Student: The target is a bacterial dehydratase. Its sequence: MTPRGIEVVEIGQTATYARTVTEADVDLFAELSGDDHPQHVDEAYSRGTRFGERIAHGALLVAYMSASSTRWVQRWLTGRTSQSTVSYGYDRVRFIRPVRFGDTVEVTHAVDEIDAGADRFVAAVTVTNQDGIVVAAARHVMKFV

The starting binder is an antibody Fv: VH: QVQLQESGPGLVAPSQSLSITCTVSGFSLILHRVNWVRQPPGKGLEWLGMIKLLGNTNYNSALKSRLSISKDNSKSQVFLKMNSLHTDDTARYYCARWSSKSDHYWGQGTTLTVSS VL: DIVLTQSPASLSASVGETVTITCRASGNIYGALAWYQQKQGKSPQLLVYSASKLADGVPSRFSGSGSGTQYSLKINSLQPEDFGSYYCQHYSYYSATFGGGTKLEIK

Backbone model:
């Protein structure tokens, strides 16, 4: 018998996604999203702030969290169930430290809770920089449909 | 080497439309914005508008109703179109790539004369 | 929209003199100001960026200064090749603008 999709999910199942953030990435995201706040797009304005330079959008990091969940699905679900998952949302999203051009971020998407009765599970999602410092975190709720 | 080169019709009648092409080399239009500037004979520089990485544009507010900037990334070309030409639109037209720092590149410009 | 008011519109000076050109912005531009030199029949050439930083190859007799809304370009010990037109520029993600220009002529 083919197991239910939720029965394939185990605590600690992990996938990662890494990206070196560039000026072009931030410019593209500003244009795509419409979030052109001068802290992200204006070099001169940013020199006058406590950050001292342009920084990446917090929302860009959430997009990378979404990319990590795709890698998680590919690693742990593809070929193991015919059921699909949808993102039910991200809880307690926190932006802890700024991300600057040239920083390499790694997103770790790890199963932390399972509610088999609801066909749901939760991943702890952490974003770390090249020095191993946490720059963002969230809890990603996924559901089988 | 980064290069920009403008080409246009040279002479156009009043009330007609202008189309000028900026051909770029040495950089990708998906990574850099391109600006348009004009300079009437004996006068100063006037910014016309820019096209950004994904094709969104910003225009000089005084000219916005007559301007259209577009690009073809695969051909490395940026296009300036201006409608309802008047003799006051006679100028040298430049395309340029700028940065917040020292990377500033200009084309040689092309002269447009609007005359009957 | 930021407006740049450049003065003087024209200036006569002799070789060896020191001249100053000013550029006033209608609002704070946080040092995002460039200076260009333009010779007759040529494209503008960058002299100064970020208000005070010299572009590569620009002689040290050129200097830029200023902050907020007030900026200036100073040319010490004018040389024959310094005569031409000068423009200030503000450029951002949103738009660009130029000062009205200064024609620097030999006396």
């Amino acid at each position: 018998m083919t197991p239910r999709g939720i029965e394939v999910v185990e605590i600690g199942q992990t996938a990662t996604y890494a990206r070196t953030v560039t000026e072009a990435d931030v410019d593209l995201f500003a244009e795509l999203s419409g979030d052109d706040h001068p802290q992200h797009v204006d070099e001169a304005y940013s020199r006058g702030t406590r950050f001292g330079e342009r920084i990446a959008h917090g929302a860009l990091l959430v997009a990378y969290m979404s990319a990590s969940s795709t890698r998680w699905v590919q690693r742990w679900l593809t070929g193991r169930t015919s059921q699909s998952t949808v993102s039910y949302g991200y809880d307690r999203v926190r932006f802890i430290r700024p991300v600057r051009f040239g920083d390499t971020v790694e997103v770790t998407h790890a199963v932390d809770e399972i509610d088999a009765g609801a066909d749901r599970f939760v991943a702890a999602v952490t974003v770390t920089n090249q020095d191993g410092i946490v720059v963002a975190a969230a809890r990603h709720v996924m559901k089988f449909v | 080497q980064v290069q920009l080169q403008e080409s246009g019709p040279g002479l156009v009648a009043p009330s007609q439309s202008l189309s000028i092409t900026c051909t770029v080399s040495g950089f990708s239009l998906i990574l850099h914005r391109v600006n348009w500037v004009r300079q009437p004979p004996g006068k100063g520089l006037e910014w016309l508008g820019m096209i950004k990485l994904l094709g969104n544009t910003n225009y000089n507010s005084a000219l916005k109703s007559r301007l259209s900037i577009s690009k073809d990334n695969s051909k490395s070309q940026v296009f300036l179109k201006m409608n309802s030409l008047h003799t006051d639109d006679t100028a040298r037209y430049y395309c340029a790539r700028w940065s917040s720092k020292s990377d500033h590149y200009w084309g040689q410009g092309t002269t447009l004369t609007v005359s009957s | 929209d930021i407006v740049l008011t450049q003065s003087p519109a024209s200036l006569s000076a002799s070789v060896g003199e020191t001249v100053t050109i000013t550029c006033r912005a209608s609002g704070n531009i946080y040092g995002a100001l460039a200076w260009y030199q333009q010779k007759q029949g040529k494209s503008p050439q960058l002299l100064v960026y970020s208000a005070s930083k010299l572009a590569d190859g620009v002689p040290s007799r050129f200097s830029g200064s200023g902050s907020g809304t007030q900026y200036s370009l100073k040319i010490n010990s004018l040389q024959p090749e310094d005569f031409g037109s000068y423009y200030c520029q503000h450029y951002s993600y949103y738009s660009a603008t130029f000062g009205g220009g200064t024609k620097l002529e030999i006396k």

What is the site like?

Tutor: It is a largely helical, acidic surface with exposed leucines and a few arginines. All structures and outcomes here are computed predictions, not measurements. Numbering is sequential along each chain. Binder residues are marked heavy or light, and unmarked ones are the target's. Each round modifies the template, the best design so far.

Student: We begin with heavy L54Y. This CDR-H2 leucine rests against L28, E31 and L32, and its backbone hydrogen-bonds to E31. Is predicted binding tighter, looser or the same?

Tutor: Looser, so the template stays. No reliable pose emerges, but tyrosine may be too bulky for this leucine-lined patch.

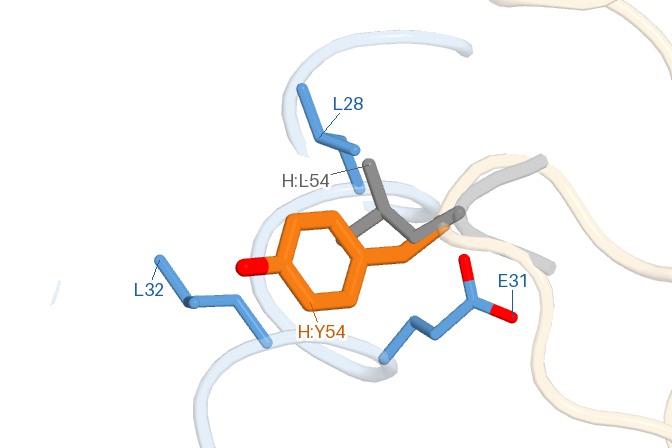
Heavy L54Y beside L28, E31 and L32, with the old side chain gray, the new one orange and target residues blue. Each close-up shows one of several predicted models, with close polar atoms joined by dashes; only those that persist from model to model count as bonds in the text.

Student: Heavy K52 in CDR-H2 grazes E31, and light Y93 in CDR-L3 lies against D36 and V41. What is the expected effect of heavy K52R with light Y93S?

Tutor: They are expected to diminish binding, and are dropped. The pose is uncertain. Losing the aromatic ring could cost packing, though either replacement may be responsible.

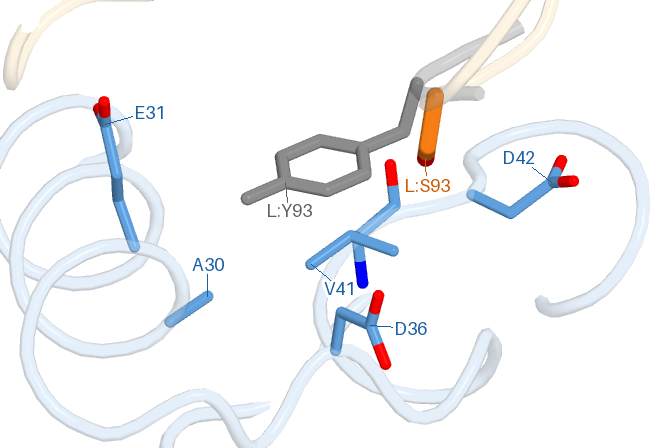
Light Y93S, laid onto the earlier design's pose, near D36 and V41.

Student: Heavy L54F changes the leucine on L28, E31 and L32, while light Y94K replaces a CDR-L3 tyrosine that touches D36 and hydrogen-bonds to its backbone. What happens to affinity?

Tutor: Predicted affinity falls, so neither is kept. Without a dependable pose, I can only suspect crowding from phenylalanine or the loss of tyrosine's contacts.

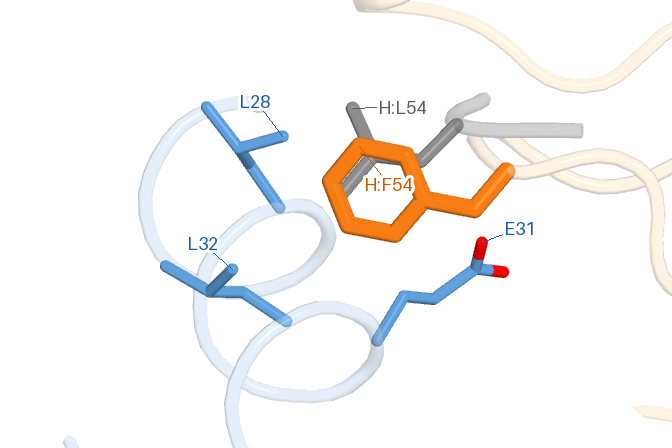
Heavy L54F beside L28, E31 and L32.

Student: Light Y30 in CDR-L1 sits against A44 and Y45. Could light Y30N boost binding?

Tutor: Yes, a boost is predicted, and this becomes the template. Asparagine touches A44 and R47 and hydrogen-bonds to the A44 backbone. The backbones of light N30 and light G31 bond to R47, while heavy R33 gains a salt bridge with D27, albeit near the like-charged R54. A smaller, polar residue may let the loop settle closer.

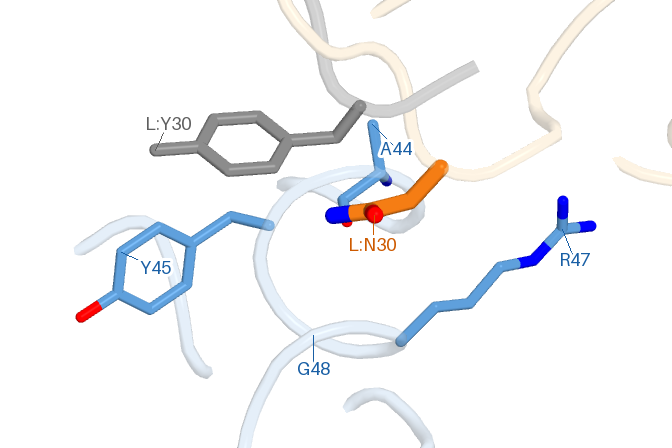
Light Y30N with A44, Y45, R47 and G48.

Student: Heavy I30 in CDR-H1 only brushes L28. Does heavy I30L make a weaker binder?

Tutor: Not weaker, just about equivalent in the prediction, so the template stands. Leucine also merely brushes L28, probably too lightly for branching to matter.

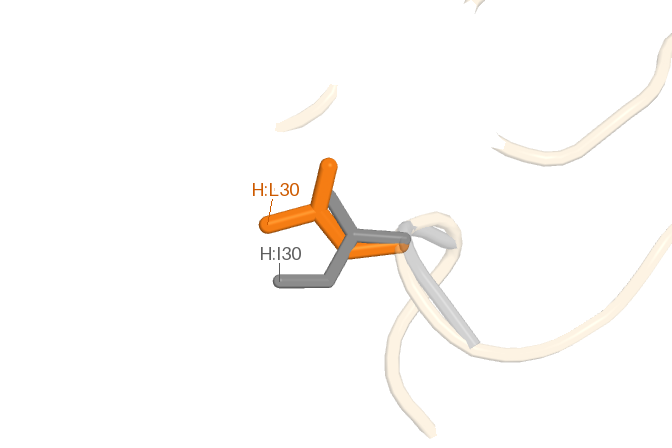
Heavy I30L, with no target residue close enough to draw.

Student: What is the verdict on heavy L54S, at the leucine contacting L28, E31 and L32?

Tutor: Far looser predicted binding, with no trustworthy pose, so leucine stays. Serine probably offers too little hydrophobic surface. Since the aromatic rings also lost, size and shape both seem to matter.

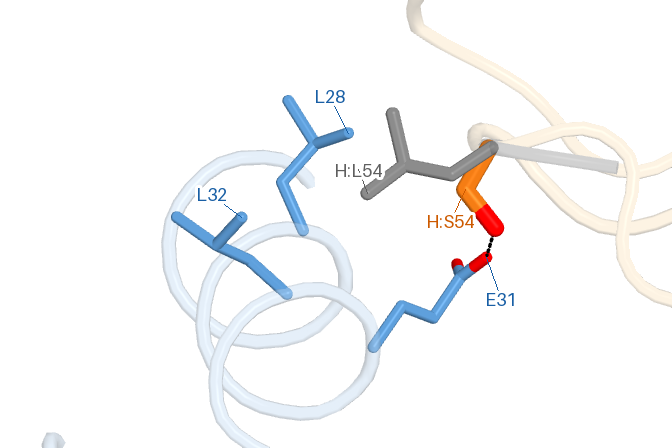
Heavy L54S beside L28, E31 and L32.

Student: Heavy L31 in CDR-H1 skims A24, and light Y93 meets D36 and V41. What should I expect from heavy L31K with light Y93W?

Tutor: They are expected to enhance binding, and both enter the template. Lysine still skims A24, but tryptophan spreads across D27, A30, E31, D36 and V41, and heavy L53 gains contact with D27. The broader ring is a plausible cause, although this round cannot separate the two.

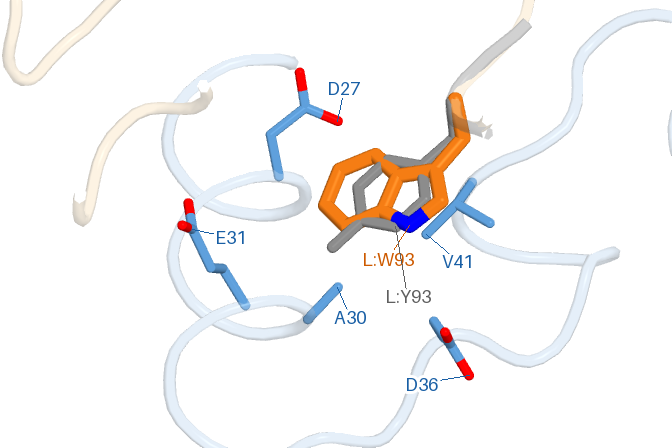
Light Y93W with D27, A30, E31, D36 and V41.

Student: Heavy N58 in CDR-H2 has no lasting target contact. What does heavy N58R do to affinity?

Tutor: It raises predicted affinity and is carried forward. Arginine finds no steady partner either, so the contacts don't explain the gain.

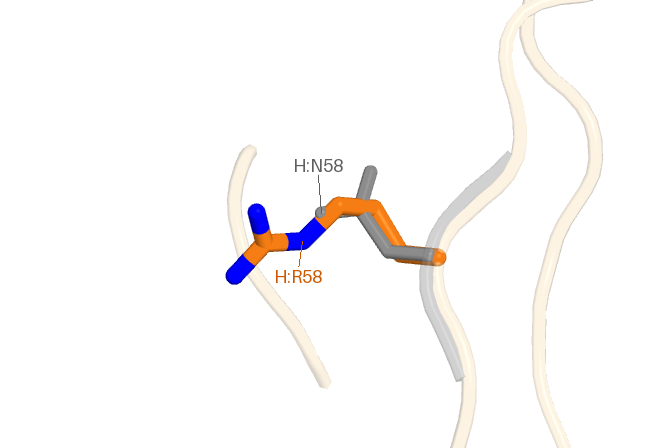
Heavy N58R, with no target residue within drawing range.

Student: Heavy K31 hardly reaches A24. Could reversing its charge with heavy K31E help?

Tutor: No, modelled binding stays about level, and lysine remains. Glutamate is equally peripheral, suggesting that charge matters little here.

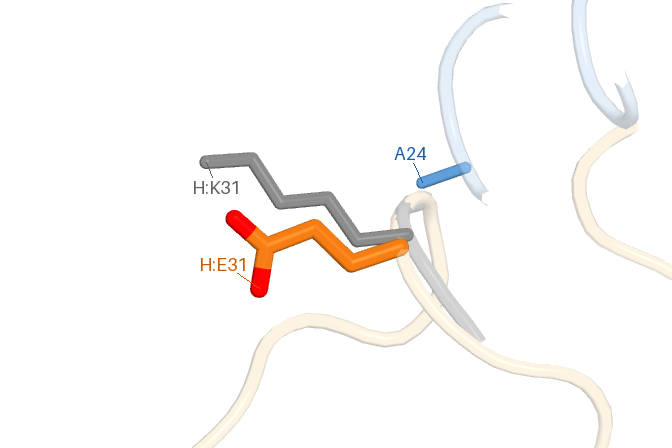
Heavy K31E near A24.

Student: Heavy G55 in CDR-H2 bonds to E31 through its backbone, and light Y94 now leans on D42. Do heavy G55N and light Y94H weaken the binder?

Tutor: Yes, it is predicted to be weaker, and both are discarded. Asparagine only grazes E31, and histidine holds no steady contact. Light A32 gains contact with E43, but light G31 and light S50 lose their hydrogen bonds to R47. Either replacement might shift how the loops sit.

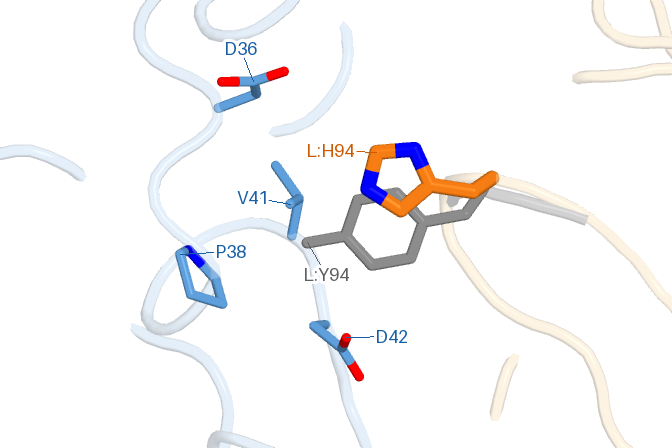
Light Y94H with D36, P38, V41 and D42.

Student: Heavy L54 covers L28, E31 and L32, and both it and heavy G55 make backbone bonds to E31. With heavy L54V and heavy G55L, is binding tighter, looser or the same?

Tutor: Much looser, as modelled, so the template holds. Both backbone bonds survive, but valine misses L28 and L32, and heavy N56 loses a hydrogen bond to E31. Valine may be too short, and replacing glycine may strain the turn.

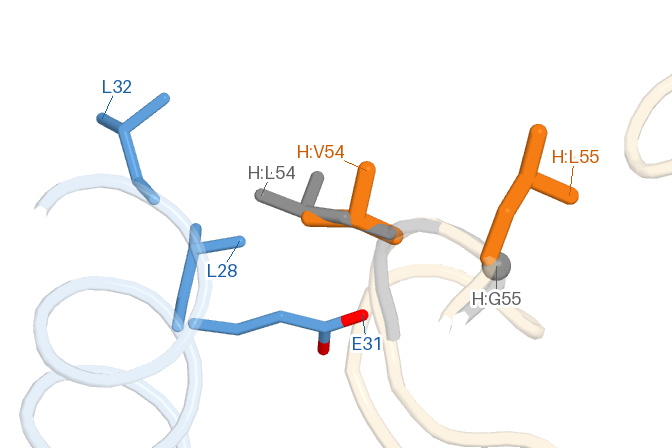
Heavy L54V and heavy G55L beside L28, E31 and L32.

Student: Heavy K101 in CDR-H3 lacks steady contact, while light A32 in CDR-L1 touches A44. What is expected of heavy K101R with light A32V?

Tutor: Stronger binding is expected, and both join the template. Arginine likewise has no steady contact, whereas valine reaches E43, A44 and R47. It plausibly fills spare room against the helix, though its contribution isn't isolated.

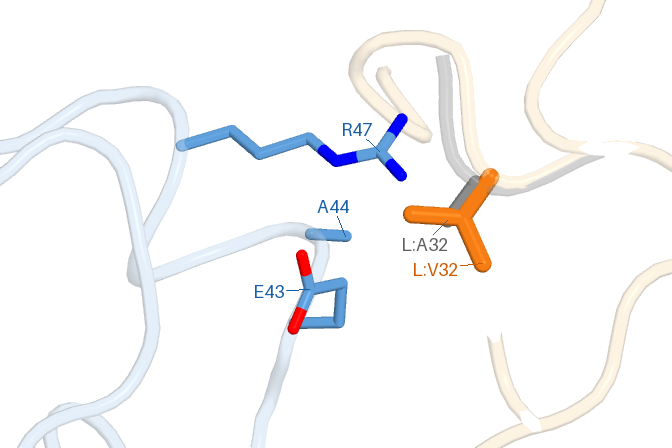
Light A32V with E43, A44 and R47.

Student: Light N30 touches and hydrogen-bonds to A44 and R47, and light W93 spans D27, A30, E31, D36 and V41. What do light N30L and light W93F do to affinity?

Tutor: They sharply reduce predicted affinity and are dropped. Leucine keeps the packing and the R47 bond but loses the bond to A44's backbone. Phenylalanine no longer reaches D27 or E31, and heavy L53 leaves A24. Lost polar bonding and reduced coverage may both contribute.

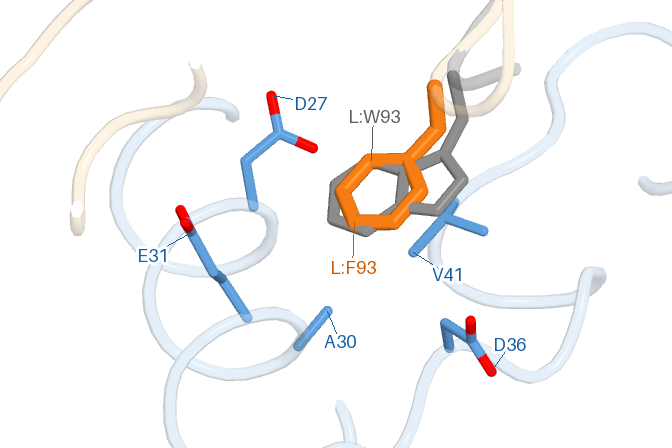
Light W93F with D27, A30, E31, D36 and V41.

Student: Light S92 in CDR-L3 makes no persistent contact. Could light S92T boost binding?

Tutor: No, computed binding declines, so serine stays. Threonine makes no persistent contact either, leaving the loss unexplained by the interface.

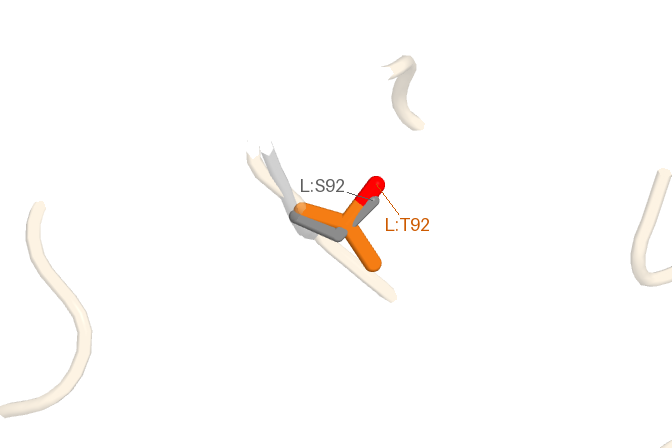
Light S92T, with no target residue near enough to show.

Student: Heavy L53 in CDR-H2 rests on A24 and L28, with a backbone bond to E31. Light W93 still covers its patch, including D27, E31 and V41. Would heavy L53S with light W93Q bind more weakly?

Tutor: Yes, by prediction, so neither is adopted. Serine retains only the backbone bond, and glutamine touches just V41 and D42. Heavy G55 and heavy N56 lose their backbone bonds to E31. New contacts, including a backbone bond from heavy S100 to E23, apparently cannot offset that and the lost hydrophobic packing.

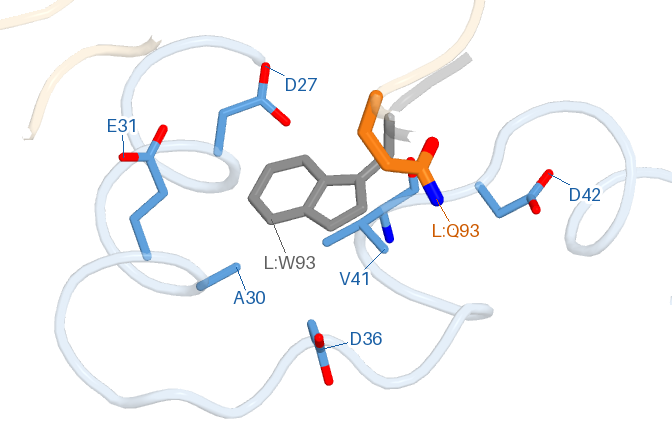
Light W93Q with D27, A30, E31, D36, V41 and D42.

Student: Heavy I30 brushes L28, and heavy S100 in CDR-H3 now grazes E23. What is your verdict on heavy I30L with heavy S100D?

Tutor: About the same predicted binding, leaving the template unchanged. Leucine remains marginal. Aspartate touches E43 and forms a salt bridge with R54, but sits near the negative charges of E23 and E43, while heavy R33 loses its bridge to D27. Gains and costs may cancel.

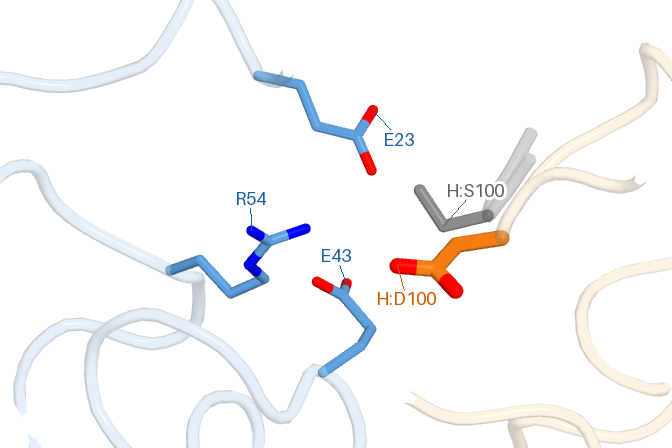
Heavy S100D with E23, E43 and R54.

Student: Light S50 in CDR-L2 hydrogen-bonds to R47. What effect is expected from light S50D?

Tutor: Essentially none is expected, so serine is retained. Aspartate forms a salt bridge with R47, but the cost of stripping water from the charges may offset it.

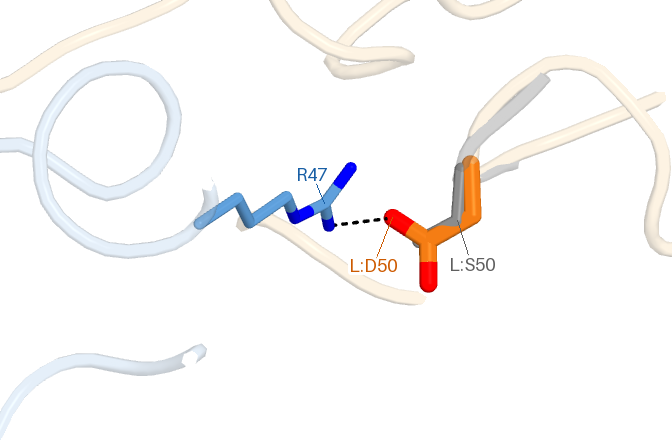
Light S50D beside R47.

Student: Which design comes out best overall?

Tutor: The template carrying heavy L31K, heavy N58R, heavy K101R, light Y30N, light A32V and light Y93W. It is predicted to bind far better than the start, with a confidently modelled interface. Its sequence: VH: QVQLQESGPGLVAPSQSLSITCTVSGFSLIKHRVNWVRQPPGKGLEWLGMIKLLGNTRYNSALKSRLSISKDNSKSQVFLKMNSLHTDDTARYYCARWSSRSDHYWGQGTTLTVSS VL: DIVLTQSPASLSASVGETVTITCRASGNINGVLAWYQQKQGKSPQLLVYSASKLADGVPSRFSGSGSGTQYSLKINSLQPEDFGSYYCQHYSWYSATFGGGTKLEIK

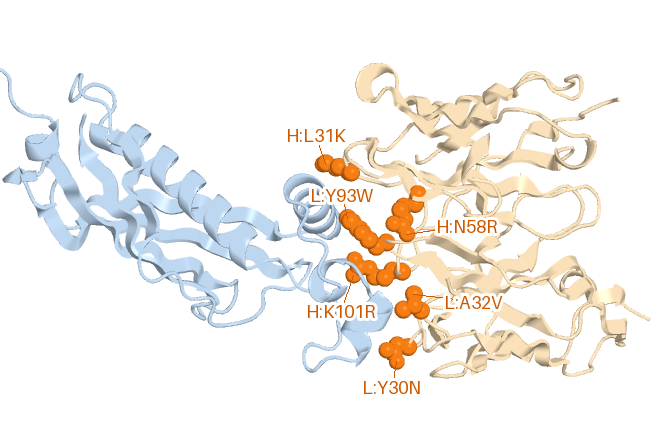
The whole final complex, with the target pale blue, the binder pale orange and side chains that differ from the start as orange spheres.

Student: So what does this target want from a binder?

Tutor: The predictions favor leucines at heavy 53 and 54 against the patch around L28, with heavy G55 and heavy N56 completing a hydrogen-bonding turn around E31. They favor a broad aromatic, tryptophan, at light 93, beside light Y94. Around A44 and R47, they favor a small hydrogen-bonding asparagine at light 30, a compact valine at light 32 and a polar partner at light 50. Heavy R33 supplies a positive charge for D27.

They argue against aromatic or tiny polar residues at heavy 54 and against threonine at light 92. From paired replacements only, they also discourage shrinking light W93 or replacing heavy G55 or light Y94. A new salt bridge alone brings no predicted gain, so fit and well-placed hydrogen bonds seem to matter more.